A tryptophan on a β-strand, in a patch of aliphatic and charged side chains, is the landmark of this site on gamma-glutamyl-gamma-aminobutyrate hydrolase from an Acidobacteriota bacterium. Our binder is a nanobody. Every structure and every change in binding here comes from computation, not measurement.

The target: MKRPLIALPMRFSTETDNFYLRRHYAEALYQAGATPIYVPLIPESIYIEDLISRCDGVVLTGSHSDVDPARYGREPHPQLGPVIWARDEVDMLLLKAAEERQLPVLATCFGMQSLTVYRGGTLLQDIPSQVQSPIKHQQGAPSEPPSHSIRIKPDSILAQLAGGIRAQVNSHHHQAVDSVGQGLEPMAWAPDGVIEAVVNTKSEQLIMAVQWHPELSFDSDPFSRDLFAWFVARVEQRRS

The starting nanobody: EVQLVESGGGLVQAGGSLRLSCVASGITISDRVLAWYRQPPGNERDWVATISSGRTNYADSVKGRFTVSRDNAKNTLYLQMNSLEPEDTATYYCWDFEEDIWGQGTLVTVSS

Computed backbone of the complex, before any changes:
């Protein structure tokens, strides 16, 4: 049996003019039993549709960029970070293609935010200035260890993977979900009320999105390993 | 002992309004994640709305019609339901995330 083929959008570096992605996503998916492939940021529906027609699942990766606030009807906040139009567009095309084919999606960090916007939701553009009594969500170095707690909805798949309704996660984001969008239900929260996970309830399509970086802690954290293993197992179930 | 007690359900005509209350005891509701869920007859519980640290989120089917709020002085969570439709018929539950405690529910019936 061939390993499931899982697509991952890359990042774009304006400094080096490169599409790139760090090793962690690919290694986590390979160890979980999948064949990861990187998607260059070619924002053409024909390209993305052709690629996704050959894939078994999608992992929407993190990015250093912020989603363009025009996509959710907002003016840019003074603390808005860089916008990479090609990444925004590729994420929208990936989500559309995956939805049309009912492919499983796991989204992390930026990927959760682009999913939210795809579903008509909105983002808080800067947690420090827009969240009441915020905690630190941009932890810095070292990047792998957890930096804050989350609370997880009981009886959820995420709570089962975490081994309870409380977990510790890393955090590398300054934006957050504001309105969750169509067919998304929040599943986890930080102590300041920032939404840390959502799931799809619109259809039978499997979508799990988390605001942290489980790929960075894959080597040391059973919760992170179980999340990727669970996702790949569900991709396998879907195609068999 | 932690308890949540819902009230305010009843029979209402389509297009009407109701306000549900969820009175908490044994916890202070300020700054907690609290939610409303509903269970239509013969179906699973569906998420309706969540309030966390002054922010609110709503399921698509109720957005623009329902408003969740809390009154810290009365230790009470509210769900204001406007423009009710027959599809809103359900038993409505409030839920406290931290203690994983549900209320006993209050029945809302919307007649056409």
């Amino acid at each position: 049996m061939k390993r499931p083929l899982i697509a991952l959008p890359m990042r774009f570096s304006t400094e080096t003019d490169n599409f790139y992605l760090r090793r962690h996503y690919a290694e986590a998916l390979y160890q979980a039993g999948a064949t990861p492939i990187y998607v260059p940021l070619i924002p053409e529906s024909i390209y993305i549709e052709d690629l996704i027609s050959r894939c078994d699942g999608v992992v929407l990766t993190g990015s250093h960029s912020d989603v363009d606030p025009a996509r959710y009807g907002r003016e840019p906040h003074p603390q808005l970070g860089p916008v990479i139009w090609a990444r925004d567009e590729v994420d929208m095309l990936l989500l559309k293609a995956a939805e049309e084919r009912q492919l499983p999606v796991l989204a992390t960090c930026f990927g959760m935010q682009s999913l939210t916007v795809y579903r008509g939701g909105t983002l808080l553009q800067d947690i420090p200035s827009q969240v009441q009594s915020p905690i630190k969500h941009q932890q810095g170095a070292p990047s792998e260890p957890p930096s804050h707690s989350i609370r997880i909805k009981p009886d959820s798949i995420l709570a089962q993977l975490a081994g309870g309704i409380r977990a510790q996660v890393n955090s590398h984001h300054h934006q957050a979900v504001d309105s969750v969008g169509q067919g998304l239900e929040p599943m986890a929260w930080a102590p300041d009320g920032v939404i840390e996970a959502v799931v799809n309830t619109k259809s039978e399509q499997l979508i799990m999105a988390v605001q942290w970086h489980p790929e960075l802690s894959f080597d040391s954290d059973p919760f992170s390993r179980d999340l990727f293993a669970w996702f790949v197992a569900r991709v396998e179930q879907r195609r068999s | 002992e932690v308890q949540l007690v819902e009230s305010g359900g009843g029979l209402v005509q389509a297009g009407g309004s109701l306000r549900l209350s969820c009175v908490a005891s044994g916890i202070t509701i300020s700054d907690r994640v609290l939610a409303w869920y509903r269970q239509p007859p013969g179906n699973e519980r569906d998420w309706v709305a969540t309030i966390s640290s002054g922010r609110t989120n709503y399921a698509d089917s109720v957005k623009g019609r329902f408003t969740v709020s809390r009154d810290n002085a009365k230790n009470t969570l509210y769900l204001q339901m406007n423009s009710l439709e027959p599809e809103d018929t359900a038993t409505y539950y409030c839920w406290d995330f931290e203690e994983d405690i549900w209320g006993q529910g209050t029945l809302v019936t919307v007649s056409s």

Numbering runs sequentially along each chain, with no antibody scheme. At the start, the binder's V33, T50 and F97 rest on that tryptophan, W189. Each mutant is made from the best nanobody so far, the incumbent, and compared with it.

In CDR2, the binder's S52 hydrogen-bonds to the backbone of the target's G193. Does S52A sacrifice binding strength?

Result: No, predicted strength improves, and this mutant becomes the incumbent. Alanine only grazes the target's W189 and G193, and the binder's S53 loses its bond to the target's D192 backbone. These contacts do not explain the gain.

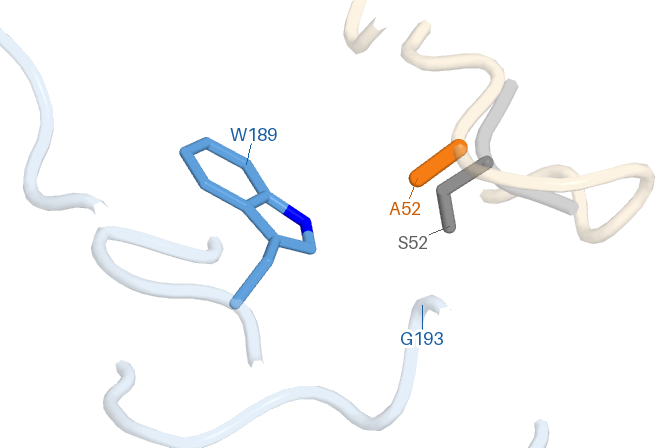
S52A, with the old side chain in gray, the new one in orange and the target's W189 and G193 in blue. Each close-up shows one of several predicted models, with close polar atoms joined by dashes; the text counts only contacts that most of the models share.

Also in CDR2, T50 lies against the target's W189. How, does T50L change binding?

Result: It badly erodes predicted binding, so threonine stays. No reliable pose emerges, perhaps because leucine is too bulky for the space beside the tryptophan.

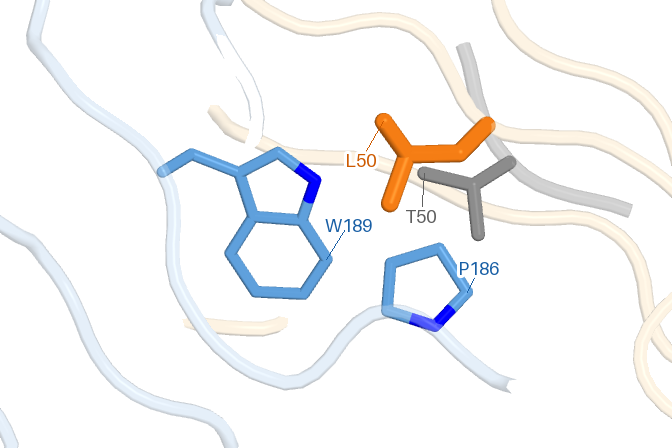
T50L beside the target's P186 and W189.

The binder's N57, in CDR2, hydrogen-bonds to the target's backbone at D178 and V180 and touches its I195. Which way does affinity move with N57Y?

Result: Sharply upward in the prediction, giving a new incumbent. Tyrosine lies across the target's D178, V180 and I195 and bonds to its G193 backbone. Covering this partly hydrophobic surface probably outweighs the hydrogen bonds lost by the binder's R55 and the salt bridge lost by its E98.

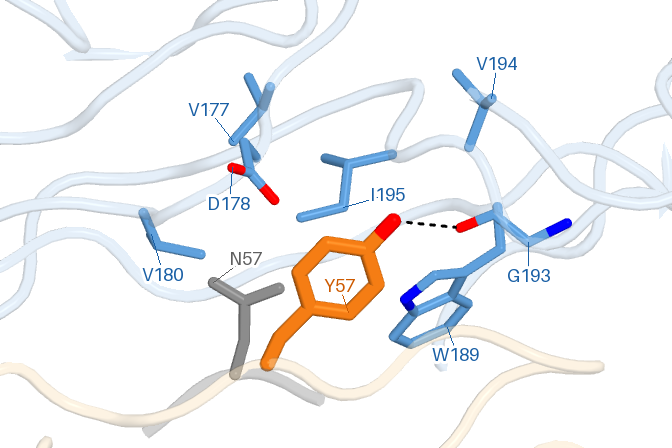
N57Y among the target's D178, V180, G193 and I195.

The binder's T50 and A52 both now touch the target's W189. Claim: a mutant with T50S and A52D binds about as well as the incumbent. True or false?

Result: False; it is predicted to bind far worse and is dropped. Its placement is uncertain. Burying a carboxylate against tryptophan could be costly, as could losing threonine's methyl group, but the pair does not separate them.

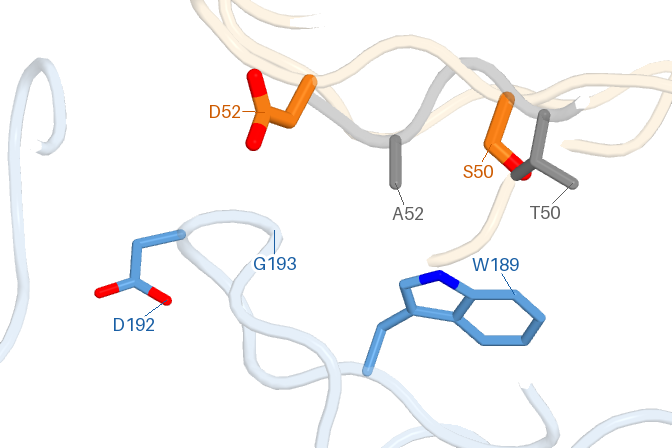
A52D and T50S near the target's W189, D192 and G193.

In CDR3, D100 touches the target's P154 and sits near a like charge, the target's D155. Does D100E sacrifice binding strength?

Result: Yes, a great deal of predicted strength, and the incumbent stands. Glutamate reaches the target's I165 and forms a salt bridge with its R166, but the pose shifts and the binder's Y37 loses its bond to the target's E185. The new bridge may come at the expense of the wider fit.

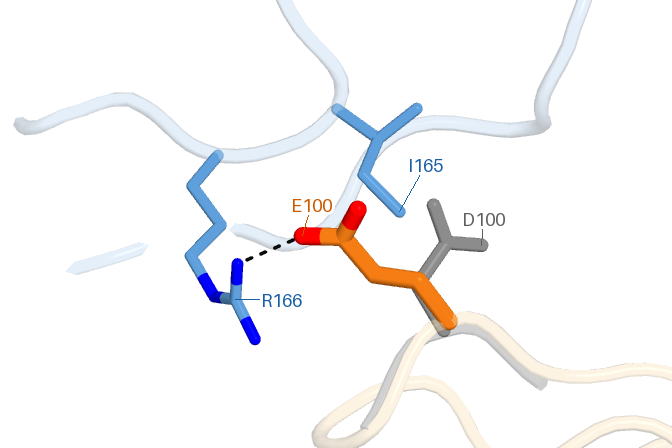
D100E by the target's I165 and R166, with the old binder laid onto the new pose.

The binder's Y57 spans the target's D178, V180 and I195 and bonds to its G193 backbone. Can you say briefly what Y57V does to binding?

Result: It greatly erodes modelled binding, so tyrosine stays. Valine still meets the target's V180 and I195 but misses D178 and G193, probably because it is too short.

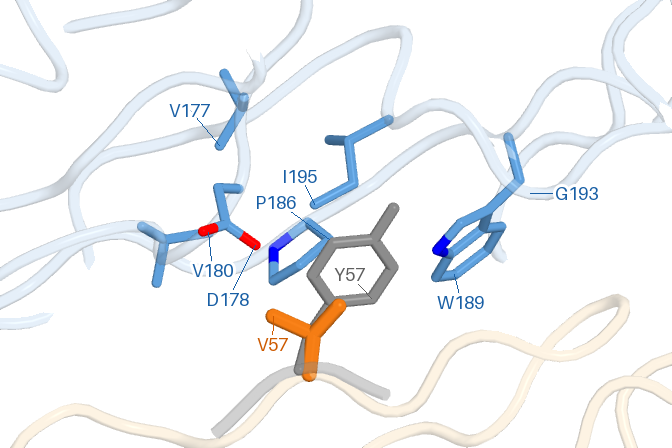
Y57V with the target's D178, V180, G193 and I195.

In CDR2, S53 bonds to the target's P191 backbone and touches its D192. In which direction does S53E move affinity?

Result: Nowhere; predicted affinity stays about level, and the mutation is not kept. Glutamate forms a salt bridge with the target's R151 and rests against its D192 and G193. The lost hydrogen bond and the acidic neighbor may cancel the benefit.

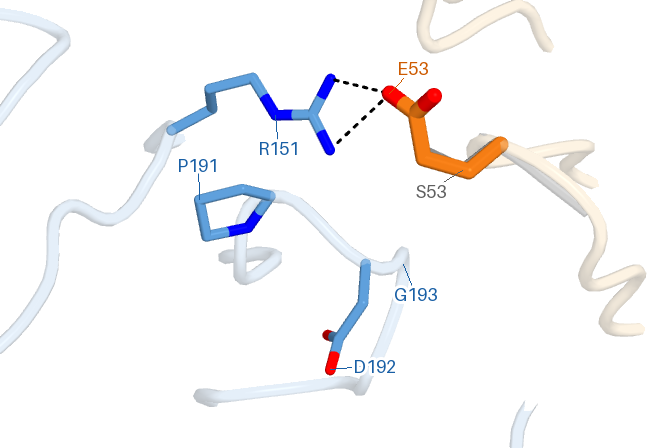
S53E among the target's R151, P191, D192 and G193.

The binder's G54, in CDR2, has no steady partner, while its D100 still lies by the target's P154 and D155. Claim: G54Q with D100N leaves binding about equal. True or false?

Result: False; predicted binding is better, and both mutations join the incumbent. Q54 reaches the target's Q132, and N100 hydrogen-bonds to its D155. Replacing charge repulsion with a hydrogen bond plausibly helps, though neither mutation can take the credit alone.

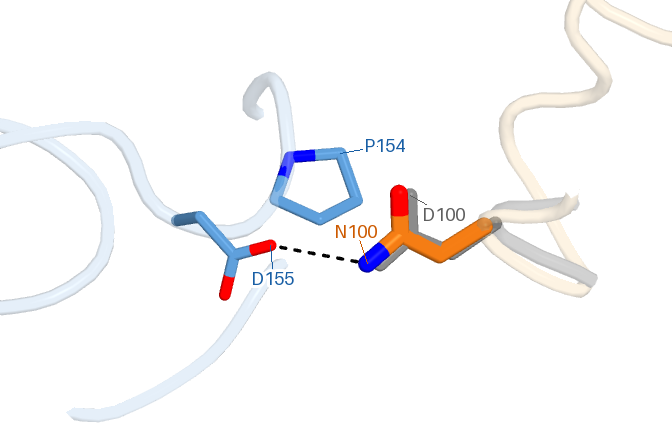
D100N beside the target's P154 and D155.

The binder's Y57 now contacts the target's V180, G193 and I195, and N100 contacts the target's P154 and D155. Do Y57A and N100I together sacrifice strength?

Result: Yes, computed strength falls, and neither is kept. Alanine touches only the target's W189, while isoleucine merely brushes P154 and D155. Each position gives up packing and a hydrogen bond, so either could be responsible.

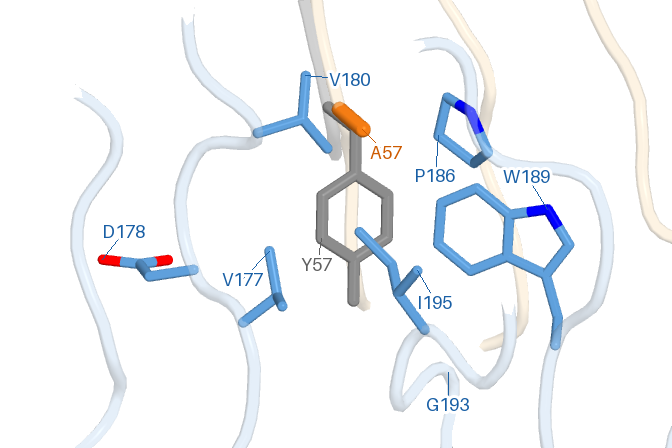
Y57A with the target's V180, W189, G193 and I195.

The incumbent's Y57 thus keeps its hold on the target's V180, G193 and I195. How does Y57L change binding?

Result: It severely erodes predicted binding and is discarded. With no dependable pose, we have no contacts to read. Hydrophobic character alone appears insufficient here.

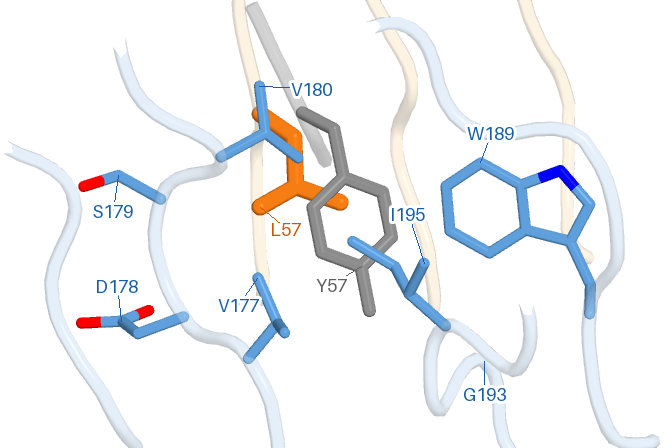
Y57L near the target's V180, G193 and I195.

In CDR3, F97 covers the target's R151 through P154 and I165, while Y57 holds the target's V180, G193 and I195. Where does affinity go with Y57Q plus F97N?

Result: It stays roughly put in the prediction, and the incumbent remains. Glutamine hydrogen-bonds to the target's W189 and G193 backbone and touches I195; asparagine bonds to the target's I152 backbone. These polar contacts may compensate for the two lost rings.

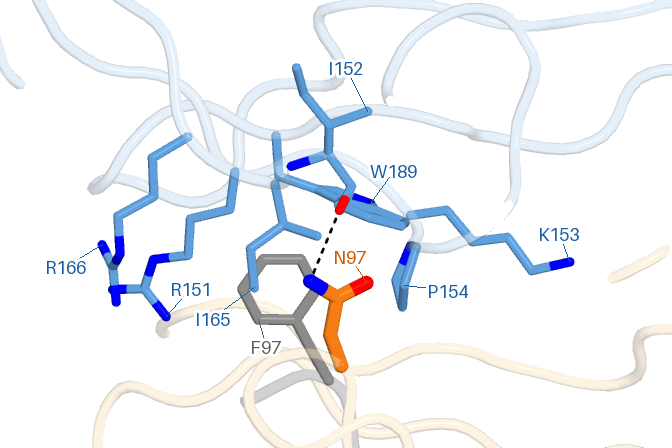
F97N with the target's R151, I152, K153, P154 and I165.

The binder's S53 touches the target's D192, and F97 still covers the target's R151 through P154 and I165. Claim: a mutant with S53A and F97L roughly matches the incumbent. True or false?

Result: False; it is predicted to bind better and takes over. Alanine keeps the D192 contact, leucine settles on the target's R151, P154 and W189, and the binder's Y37 gains a bond to the target's K153. Leucine may fit more comfortably by the tryptophan, but its share of the gain is unknown.

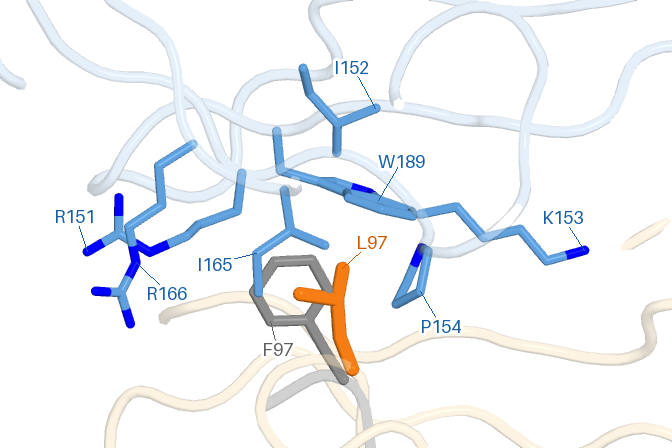
F97L among the target's R151, K153, P154 and W189.

In this incumbent, Y57 rests on the target's V180 and I195 and bonds to its G193 backbone. Does Y57M sacrifice strength?

Result: No, predicted strength is about preserved, though tyrosine is retained. Methionine finds the target's P186, W189 and I195, and the binder's R55 gains bonds to the target's backbone at V177 and G193. A long, flexible side chain can apparently find alternative packing.

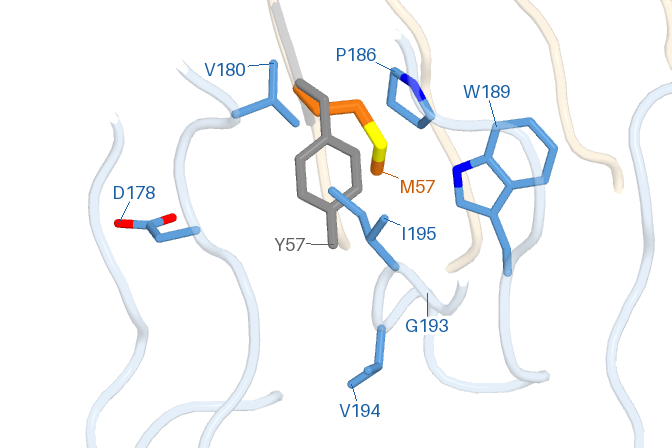
Y57M with the target's V180, P186, W189 and I195.

The binder's T50 and L97 both lean on the target's W189, with L97 also meeting R151 and P154. What do T50S and L97Y do to binding?

Result: They erode computed binding and are set aside. Serine scarcely reaches the tryptophan, while tyrosine keeps it but trades the target's R151 for K153. The missing methyl group is one plausible cause, the larger ring another.

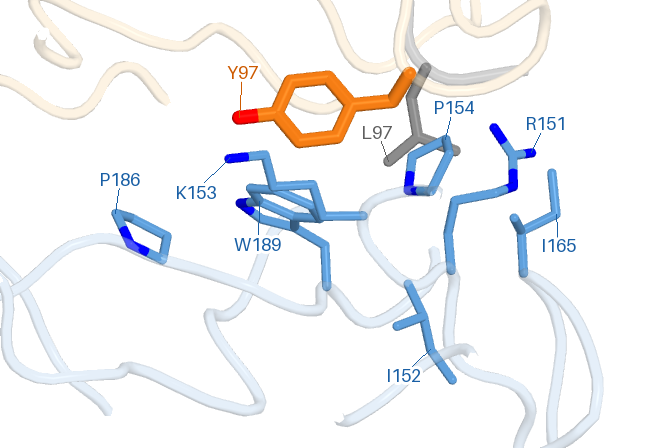
L97Y beside the target's R151, K153, P154 and W189.

In CDR2, T56 just skims the target's D178, and Y57 engages the target's V180, G193 and I195. Which way does affinity move with T56P and Y57L?

Result: Downward, by prediction, so the incumbent holds. Proline makes no lasting contact. Leucine this time sits on the target's S179, V180, P186 and I195, but it cannot hydrogen-bond like tyrosine and may lack methionine's reach. Proline could also contribute by constraining the backbone.

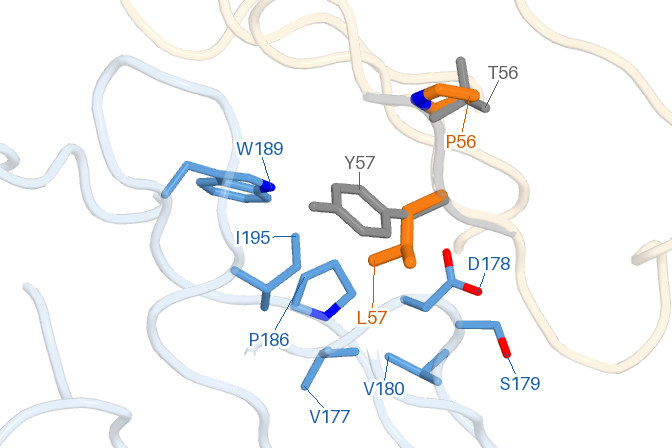
Y57L and T56P near the target's D178, S179, V180, P186 and I195.

Besides their packing, the binder's Y57 and N100 hydrogen-bond to the target's G193 and D155, respectively. Claim: Y57D with N100S leaves binding about equal. True or false?

Result: False; modelled binding is far worse, and both are rejected. Aspartate touches only the target's V180, serine only its P154, and both bonds disappear. A negative charge near the target's D178 may add to the cost.

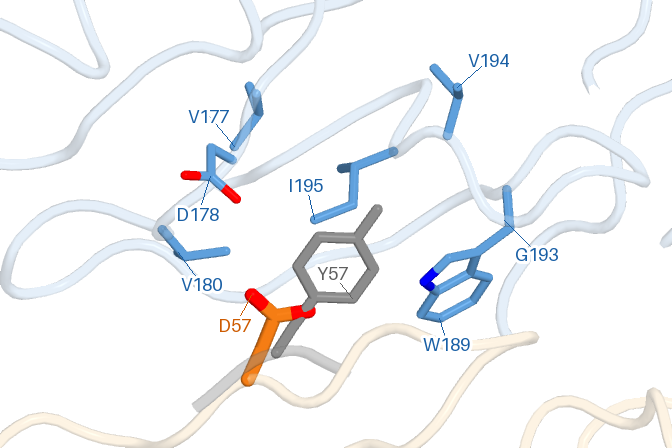
Y57D with the target's D178, V180, G193 and I195.

The binder's Q54 touches the target's Q132, and Y57 meets the target's V180, G193 and I195. Do the reversions Q54G and Y57N sacrifice strength?

Result: Yes, predicted strength drops, and the incumbent stays. Glycine loses the Q132 contact and asparagine keeps only the target's I195. This agrees with the earlier gain from N57Y, but leaves the value of Q54 unresolved.

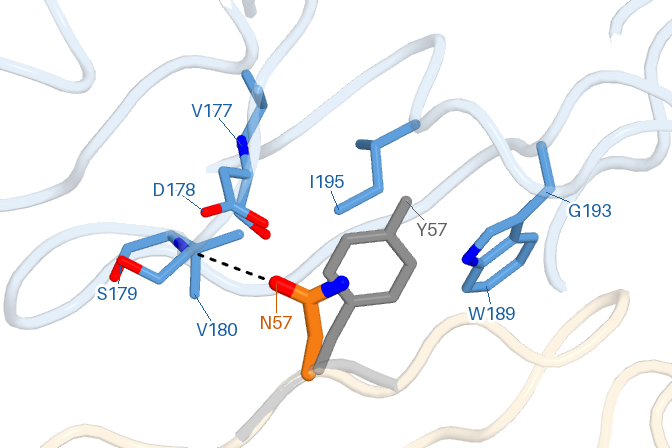
Y57N near the target's V180, G193 and I195.

The best design overall carries S52A, S53A, G54Q, N57Y, F97L and D100N. It is predicted to bind far better than the starting nanobody, with a confidently modelled interface.

Its sequence: EVQLVESGGGLVQAGGSLRLSCVASGITISDRVLAWYRQPPGNERDWVATIAAQRTYYADSVKGRFTVSRDNAKNTLYLQMNSLEPEDTATYYCWDLEENIWGQGTLVTVSS

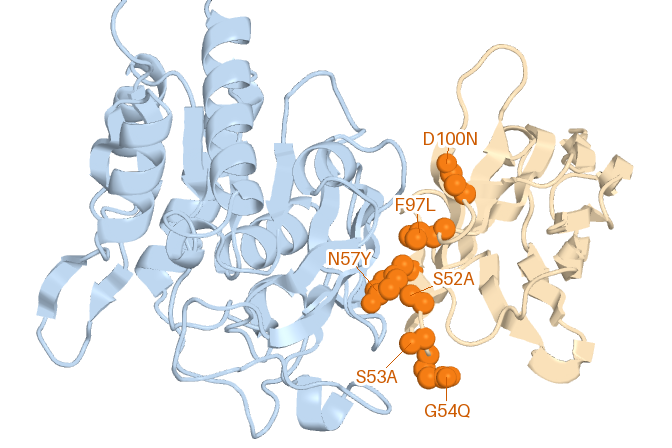
The whole final complex, with the target in pale blue, the binder in pale orange and the side chains that differ from the start as orange spheres.

So what does this target want? Against its W189, the predictions favor compact side chains in the binder's CDR2: threonine at 50 and alanine at 52. Leucine at 50 is disfavored, and serine at 50 and aspartate at 52 appear only in losing pairs. At binder position 57 they favor reach, as with a tyrosine that covers the target's V180 and I195 and bonds to its G193 backbone. Methionine does about as well, and glutamine holds level within a pair, whereas mutants with shorter or branched aliphatic residues there fall behind.

On the evidence of paired mutations, the predictions also favor alanine at 53 with leucine at 97, the latter against the target's R151, P154 and W189, and glutamine at 54 with a neutral asparagine at 100, beside the target's acidic D155. The binder's V33, Y37, W47, W95 and E98 supply further contacts, though their importance is untested. Avoid adding an acid merely to make a salt bridge: predicted binding gains nothing from glutamate at 53 and suffers greatly from glutamate at 100.